The target is a Panacea domain-containing protein from Actinomycetes.

Target sequence: MAAYSAYDVATEIRTRLPGVPVKKLHKLLYYCQAHHVATFNHPLFGETISAWDMGPVVGELWRREKEGDTQEMPPVRCLTEAELNTIGYVLSRYGNLSGTDLERLTHSEAPWIDADAARRRLGQSSHRITLDALRAFFCLEADQSEPGMSDESSGPPIDPAELEIWFQSASDGPPAAVPVADSPEALAARMG

Starting binder, the first baseline: MSKRKELERQLRYARKQIKNIERFMKDNPNMSPEQREAIEKDLKRSKKVFRSLLQEYKKLLAQ

Predicted complex (target, then binder):
């Protein structure tokens, strides 16, 4: 499976957030990878993410941009709906947060906390945040596990009809406007 | 994890993503028209992804 490069994802982020600070960009990349792995069990990009003292960083991208080591890249290929969904979700949820707010958020989450602790214990400048750590944490958070569900067991299959009903109500989600009695028939009835 | 359970997990996750975007829009009624348009496109895409996963799930259960 050919994954996108982090550069391709960063380009998409910068298109939607021109001028995004580089530290914020890397935290958004972290969340893109985390949520993509959690949703699809598949990485969005192939480069590793590591815990640095300032937070999660895509080290290869950071190095390339700091050193000016840019190769002419072909145009970003068309992203799939799934890939665009991940980026859009991350930007909708996190895009308005400052880099400092994102730093606080990532520093409160197990994938960074555990990698940073290992980094400190081993005397390293960085320590890898694995895809497994991201999937474990973000899948659990996203599931909003039912109380008492700590293992893989689950109940019967979800009824697809119930999912369809929910989805139709979500698609109609804007509350119906309060009926306005401005139709001629409704006005006539009230005046009679 | 079985394919059925994996699709169920993906459906729950995608549903939560839709709910999170809808909640953000509800909580930020004063966003600019440009911001609202971008987020509405994100929401529409999330719904497409959910529908695709739901179709795959229906196919799996029909086997």

All structures and binding effects here are predicted by computation, not measured.

Where does R to H at position 45 belong: stronger binder, weaker binder, or no change?

Prediction: No change. In the binder's second helix, R45 forms a salt bridge with target E81 and rests against L84 and N85. Histidine keeps L84 and hydrogen-bonds to E81, while binder K48 picks up a salt bridge to E81, perhaps compensating. The baseline stays.

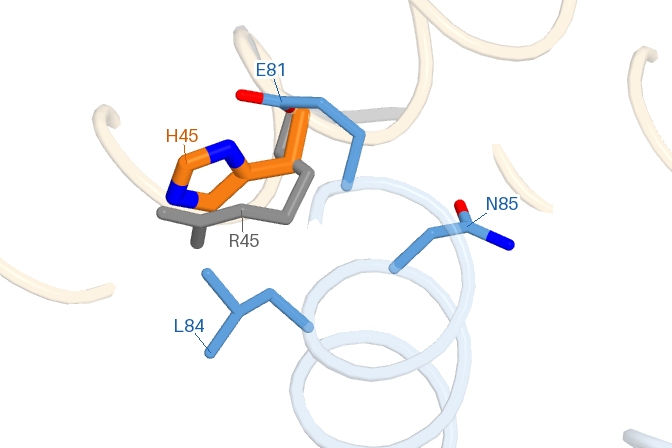
R to H at position 45 near target E81, L84 and N85, with the old side chain gray, the new orange and the target blue. Each close-up shows one of several predicted models, with close polar atoms joined by dashes; the text counts only contacts that most of the models share.

Would K to T at position 5, with Q to L at position 10, disrupt binding?

Prediction: No, binding looks undisturbed. Both sit in the first helix. Threonine gives up only fleeting contacts, and leucine trades a hydrogen bond to target T39's backbone for nonpolar contact with A188 and M191. The binder shifts, and neither swap is kept.

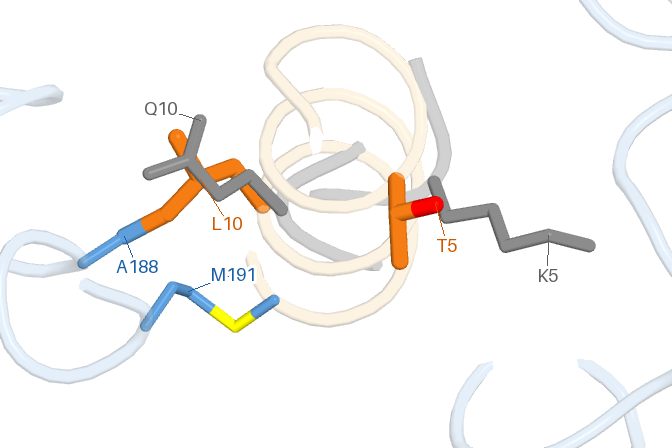
Q to L at position 10 and K to T at position 5, the old binder overlaid on the new pose, with target A188 and M191.

Should we expect I to K at position 21 to keep, gain or lose binding?

Prediction: Likely to keep it. This first-helix isoleucine only grazes target S92. Lysine reaches further, hydrogen-bonding to N85 and lying against Y89, yet the added contacts bring no clear benefit, so the baseline stands.

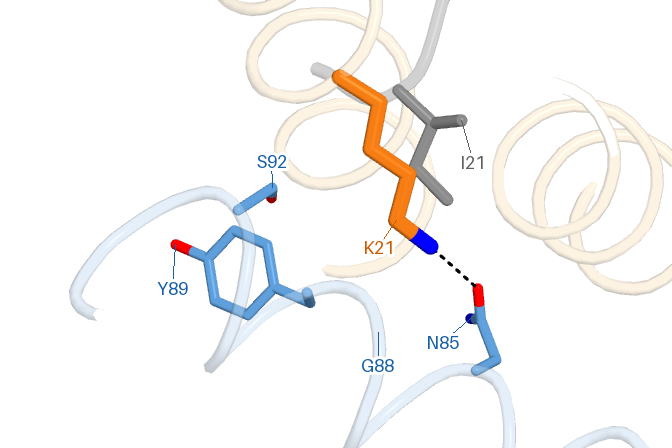
I to K at position 21, with target N85, Y89 and S92.

Does S to R at position 46 push affinity up or down?

Prediction: Down, sharply. The small second-helix serine hydrogen-bonds to target N85. With arginine, no reliable bound arrangement emerges, so we can only infer that the long side chain lacks room. Serine stays.

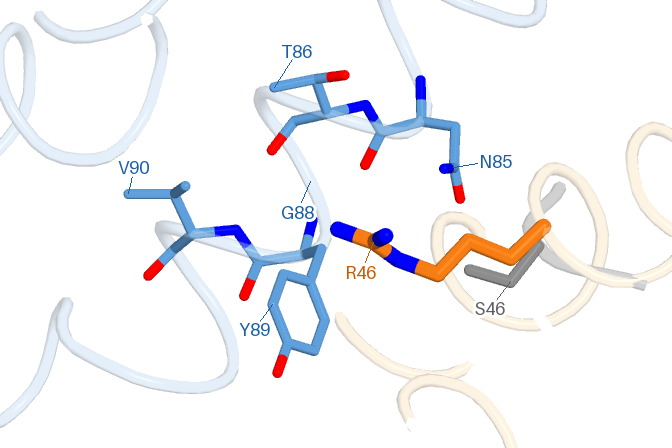
S to R at position 46, overlaid on the baseline pose, with target N85, G88 and Y89.

What does D to E at position 42 do to the interaction?

Prediction: It loosens it. Either acid, on the second helix, forms a salt bridge with target R16 and touches G88. The contacts don't explain the loss, though the shorter aspartate may fit more comfortably. It remains.

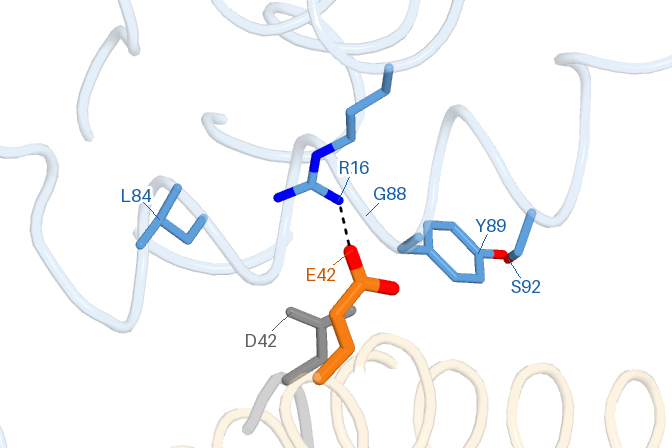
D to E at position 42, with target R16 and G88.

Is L to M at position 61 stronger, weaker, or no change?

Prediction: No change. At the end of the second helix, leucine leans on target P160. Flexible methionine also reaches P157, but binder L54 loses P160. The trade seems even, and we keep leucine.

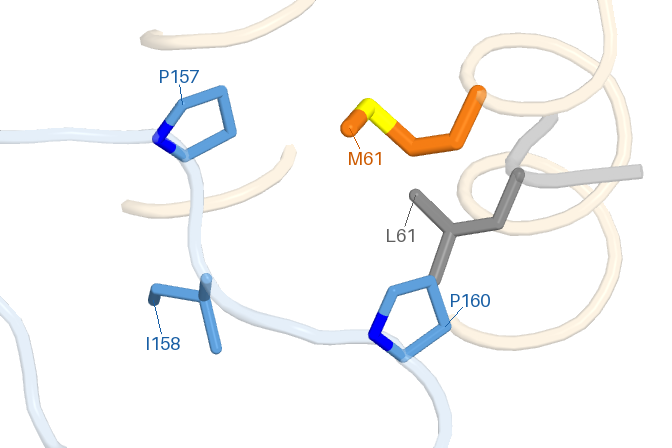
L to M at position 61, with target P157 and P160.

Would R to A at position 9 disrupt binding?

Prediction: Yes, binding is disrupted. From the first helix, arginine hydrogen-bonds to target A38's backbone and lies against C139. Alanine holds no lasting contact and the binder shifts, suggesting that arginine's reach helps position it. The swap is dropped.

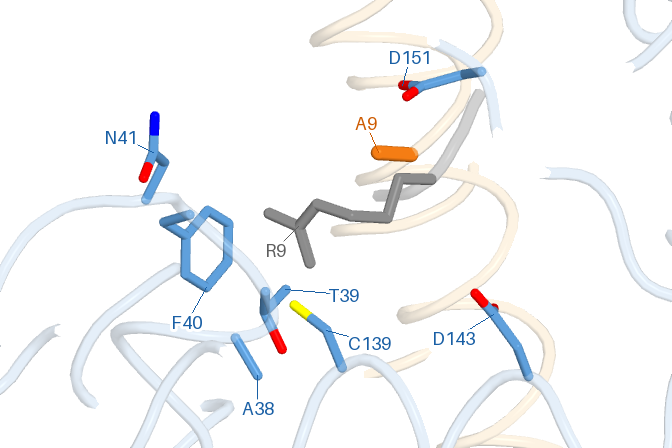
R to A at position 9, with target A38 and C139.

Is V to I at position 49 likely to keep, gain or lose binding?

Prediction: Likely to gain binding. Both side chains pack from the second helix against target N85. No new partner appears, but the extra carbon may fill the space better. This becomes the baseline.

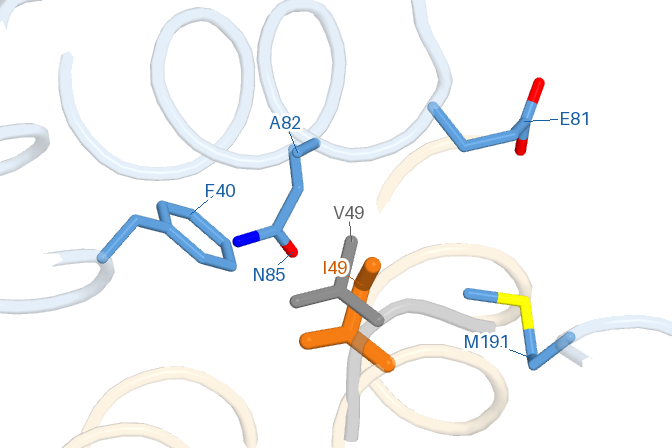
V to I at position 49, with target E81 and N85.

Which way does Q to I at position 17 move affinity?

Prediction: Up. In the first helix, glutamine hydrogen-bonds to target N85 and touches Y89. Isoleucine packs against both, and binder Q10 now meets target F40. A snug nonpolar fit seems worth more than that hydrogen bond. The baseline adopts I17.

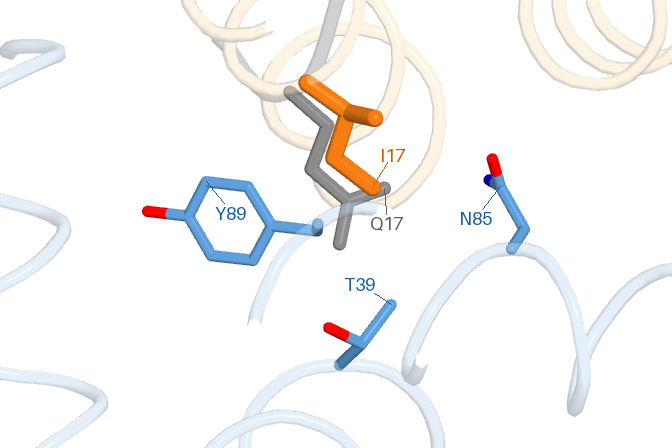
Q to I at position 17, with target N85 and Y89.

How does Y to G at position 13 affect the interaction?

Prediction: It loosens it greatly. This first-helix tyrosine hydrogen-bonds to target H35 and nestles against H35, T39 and Y89. Glycine loses all of that, and the binder shifts. Glycine may also destabilize the helix. Tyrosine stays.

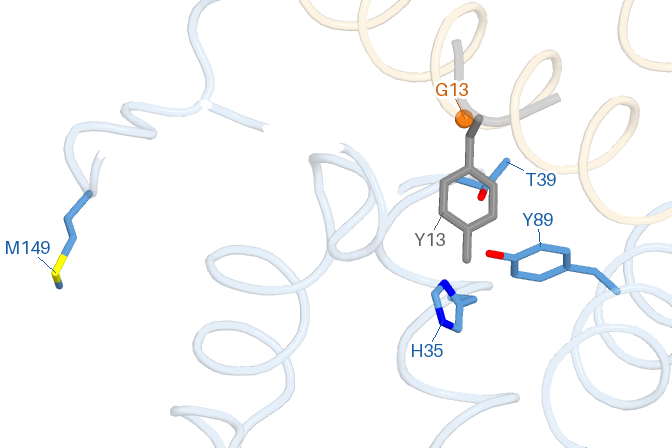
Y to G at position 13, with target H35, T39 and Y89.

How would you sort R to L at position 9 with I to F at position 17: stronger, weaker, or no change?

Prediction: Weaker binder. Leucine replaces arginine's now faint contacts around target A38 with packing on M149. Phenylalanine meets N85 and Y89, as isoleucine does. Either swap could be responsible, and neither is kept.

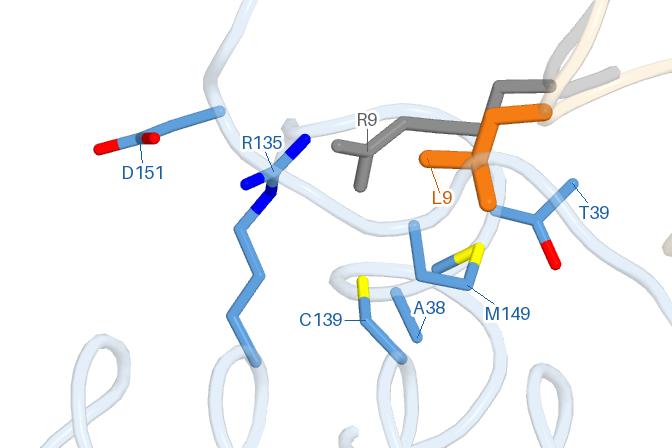
R to L at position 9, with target A38, T39 and M149.

Would Q to A at position 10 disrupt binding?

Prediction: Yes, severely. Alanine loses glutamine's contact with target F40, and binder I17 loses N85. Since leucine is tolerated in the earlier paired swap, side-chain size may matter more here than polarity. The baseline holds.

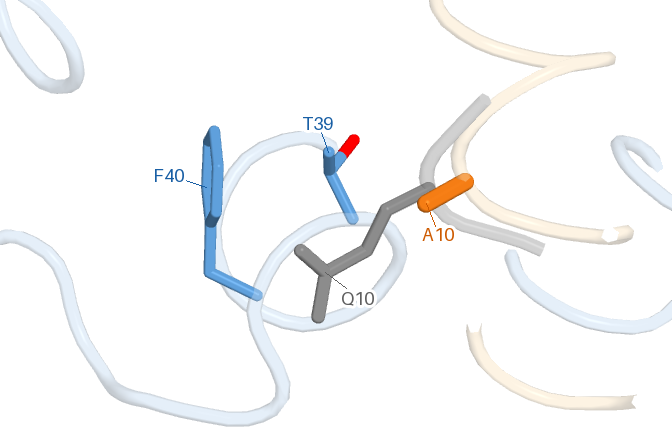
Q to A at position 10, with target T39 and F40.

Should K to R at position 16, with K to L at position 47, keep, gain or lose binding?

Prediction: Likely to lose binding. At first-helix position 16, either residue pairs with target E141 while sitting near the like-charged R93. On the second helix, leucine keeps target F167 and S171 but replaces a hydrogen bond to A170's backbone with packing. Binder Q10 also loses target F40. We cannot separate the swaps, and both are dropped.

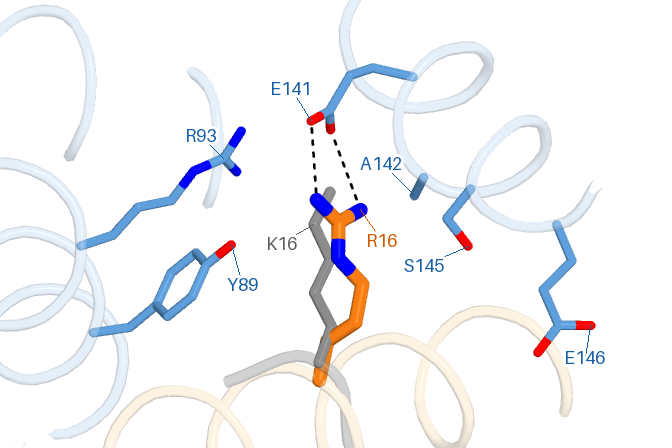
K to R at position 16, with target R93 and E141.

Does R to K at position 45 raise or lower affinity?

Prediction: Down, by a lot. Lysine could in principle preserve the salt bridge to target E81, yet the variant finds no dependable placement. With histidine tolerated earlier, a flat, hydrogen-bonding group may matter more than charge alone. Arginine remains.

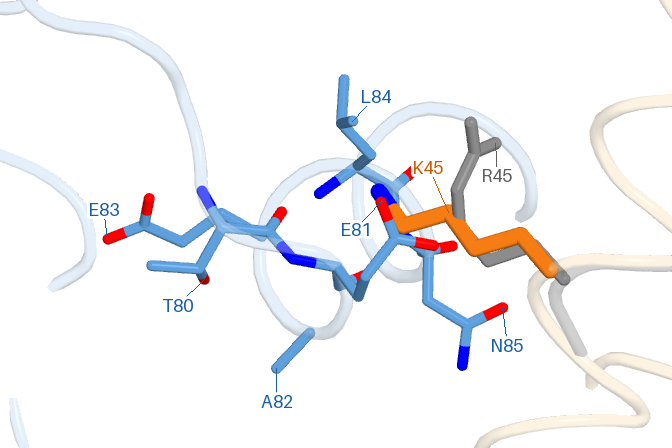
R to K at position 45, overlaid on the baseline pose, with target E81, L84 and N85.

What do R to K at position 15 and D to E at position 27 do to the interaction?

Prediction: They tighten it. Both lie in the first helix. Lysine rests on target W166 as arginine does, neither acid steadily touches the target, and binder Y13 loses its hydrogen bond to target H35. The contacts leave the gain unexplained, and both swaps enter the baseline together.

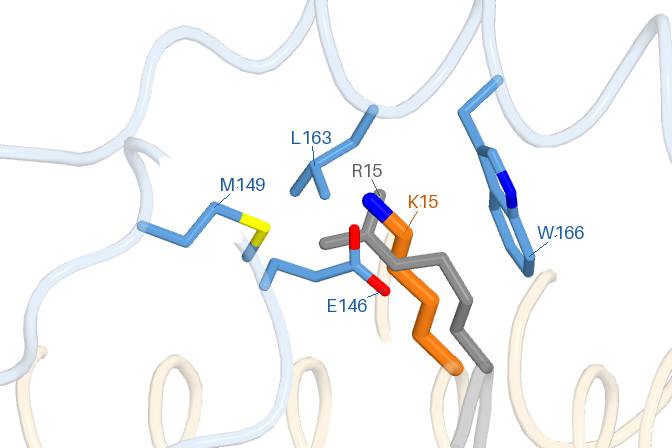
R to K at position 15, with target E146 and W166.

Which bin suits L to F at position 43: stronger, weaker, or no change?

Prediction: Stronger binder. This second-helix leucine has no lasting target contact, and phenylalanine merely brushes target A170. The benefit may be indirect: binder R9 regains its hydrogen bond to target A38 and binder Y13 reaches target F40, though some other contacts lapse. F43 joins the baseline.

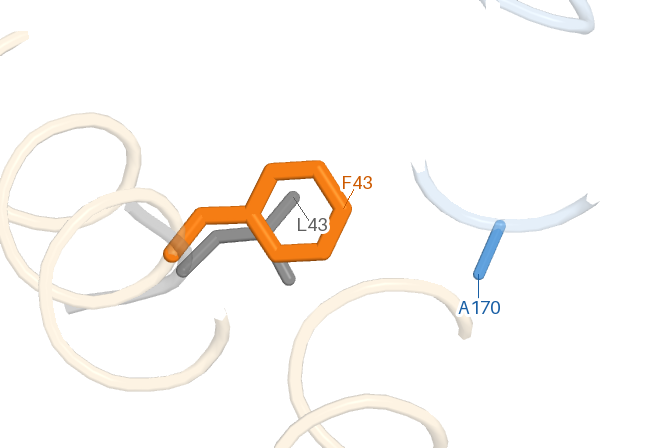
L to F at position 43, with target A170.

Would Y to R at position 13 disrupt binding?

Prediction: Yes, severely. Arginine hydrogen-bonds to target H35, T39 and the backbone of F138, but gives up tyrosine's packing on H35, F40 and Y89 and its hydrogen bond to T86. Taken with glycine, this suggests that the site needs a broad aromatic ring. The baseline is unchanged.

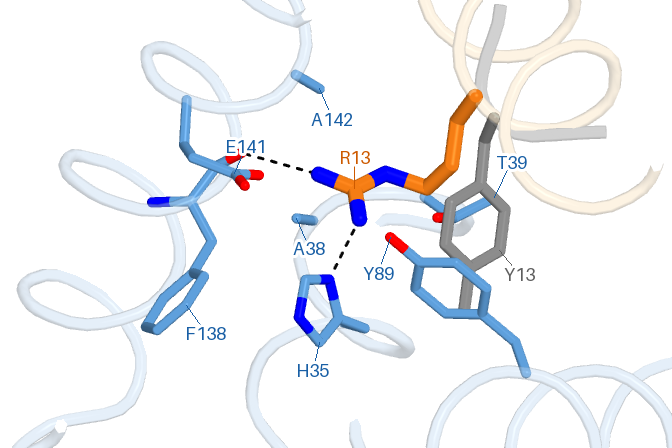
Y to R at position 13, with target H35, T39, Y89 and F138.

The best design carries K15, I17, E27, F43 and I49. It is predicted to bind far better than the start, with a confidently modelled interface.

Final sequence: MSKRKELERQLRYAKKIIKNIERFMKENPNMSPEQREAIEKDFKRSKKIFRSLLQEYKKLLAQ

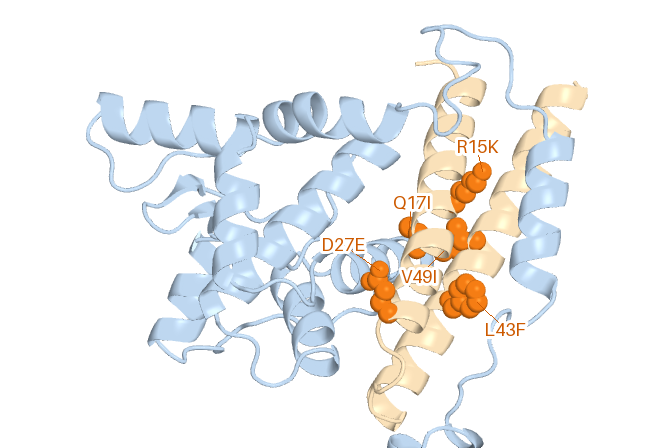
The final complex, target pale blue and binder pale orange, with changed side chains as orange spheres.

What, then, does this target want? On the binder's first helix, the predictions favor tyrosine at 13 against target H35, T39, F40 and Y89, arginine at 9 reaching target A38, and a sizable side chain at 10 beside target F40. They favor isoleucine at 17 and 49, both against target N85. On the second helix, they favor a small serine at 46, aspartate at 42 for target R16, and arginine, or perhaps histidine, at 45 for target E81. Phenylalanine at 43 appears to help indirectly, and K15 and E27 are supported only as a pair.

Binder I18, F50, L54 and Y57 cover the target's nonpolar stretch from I158 to F167, though no step tests them. The predictions argue against stripping the side chains at 9, 10 or 13, placing arginine at 13 or 46, and assuming that a swap is safe because it preserves charge at 42 or 45.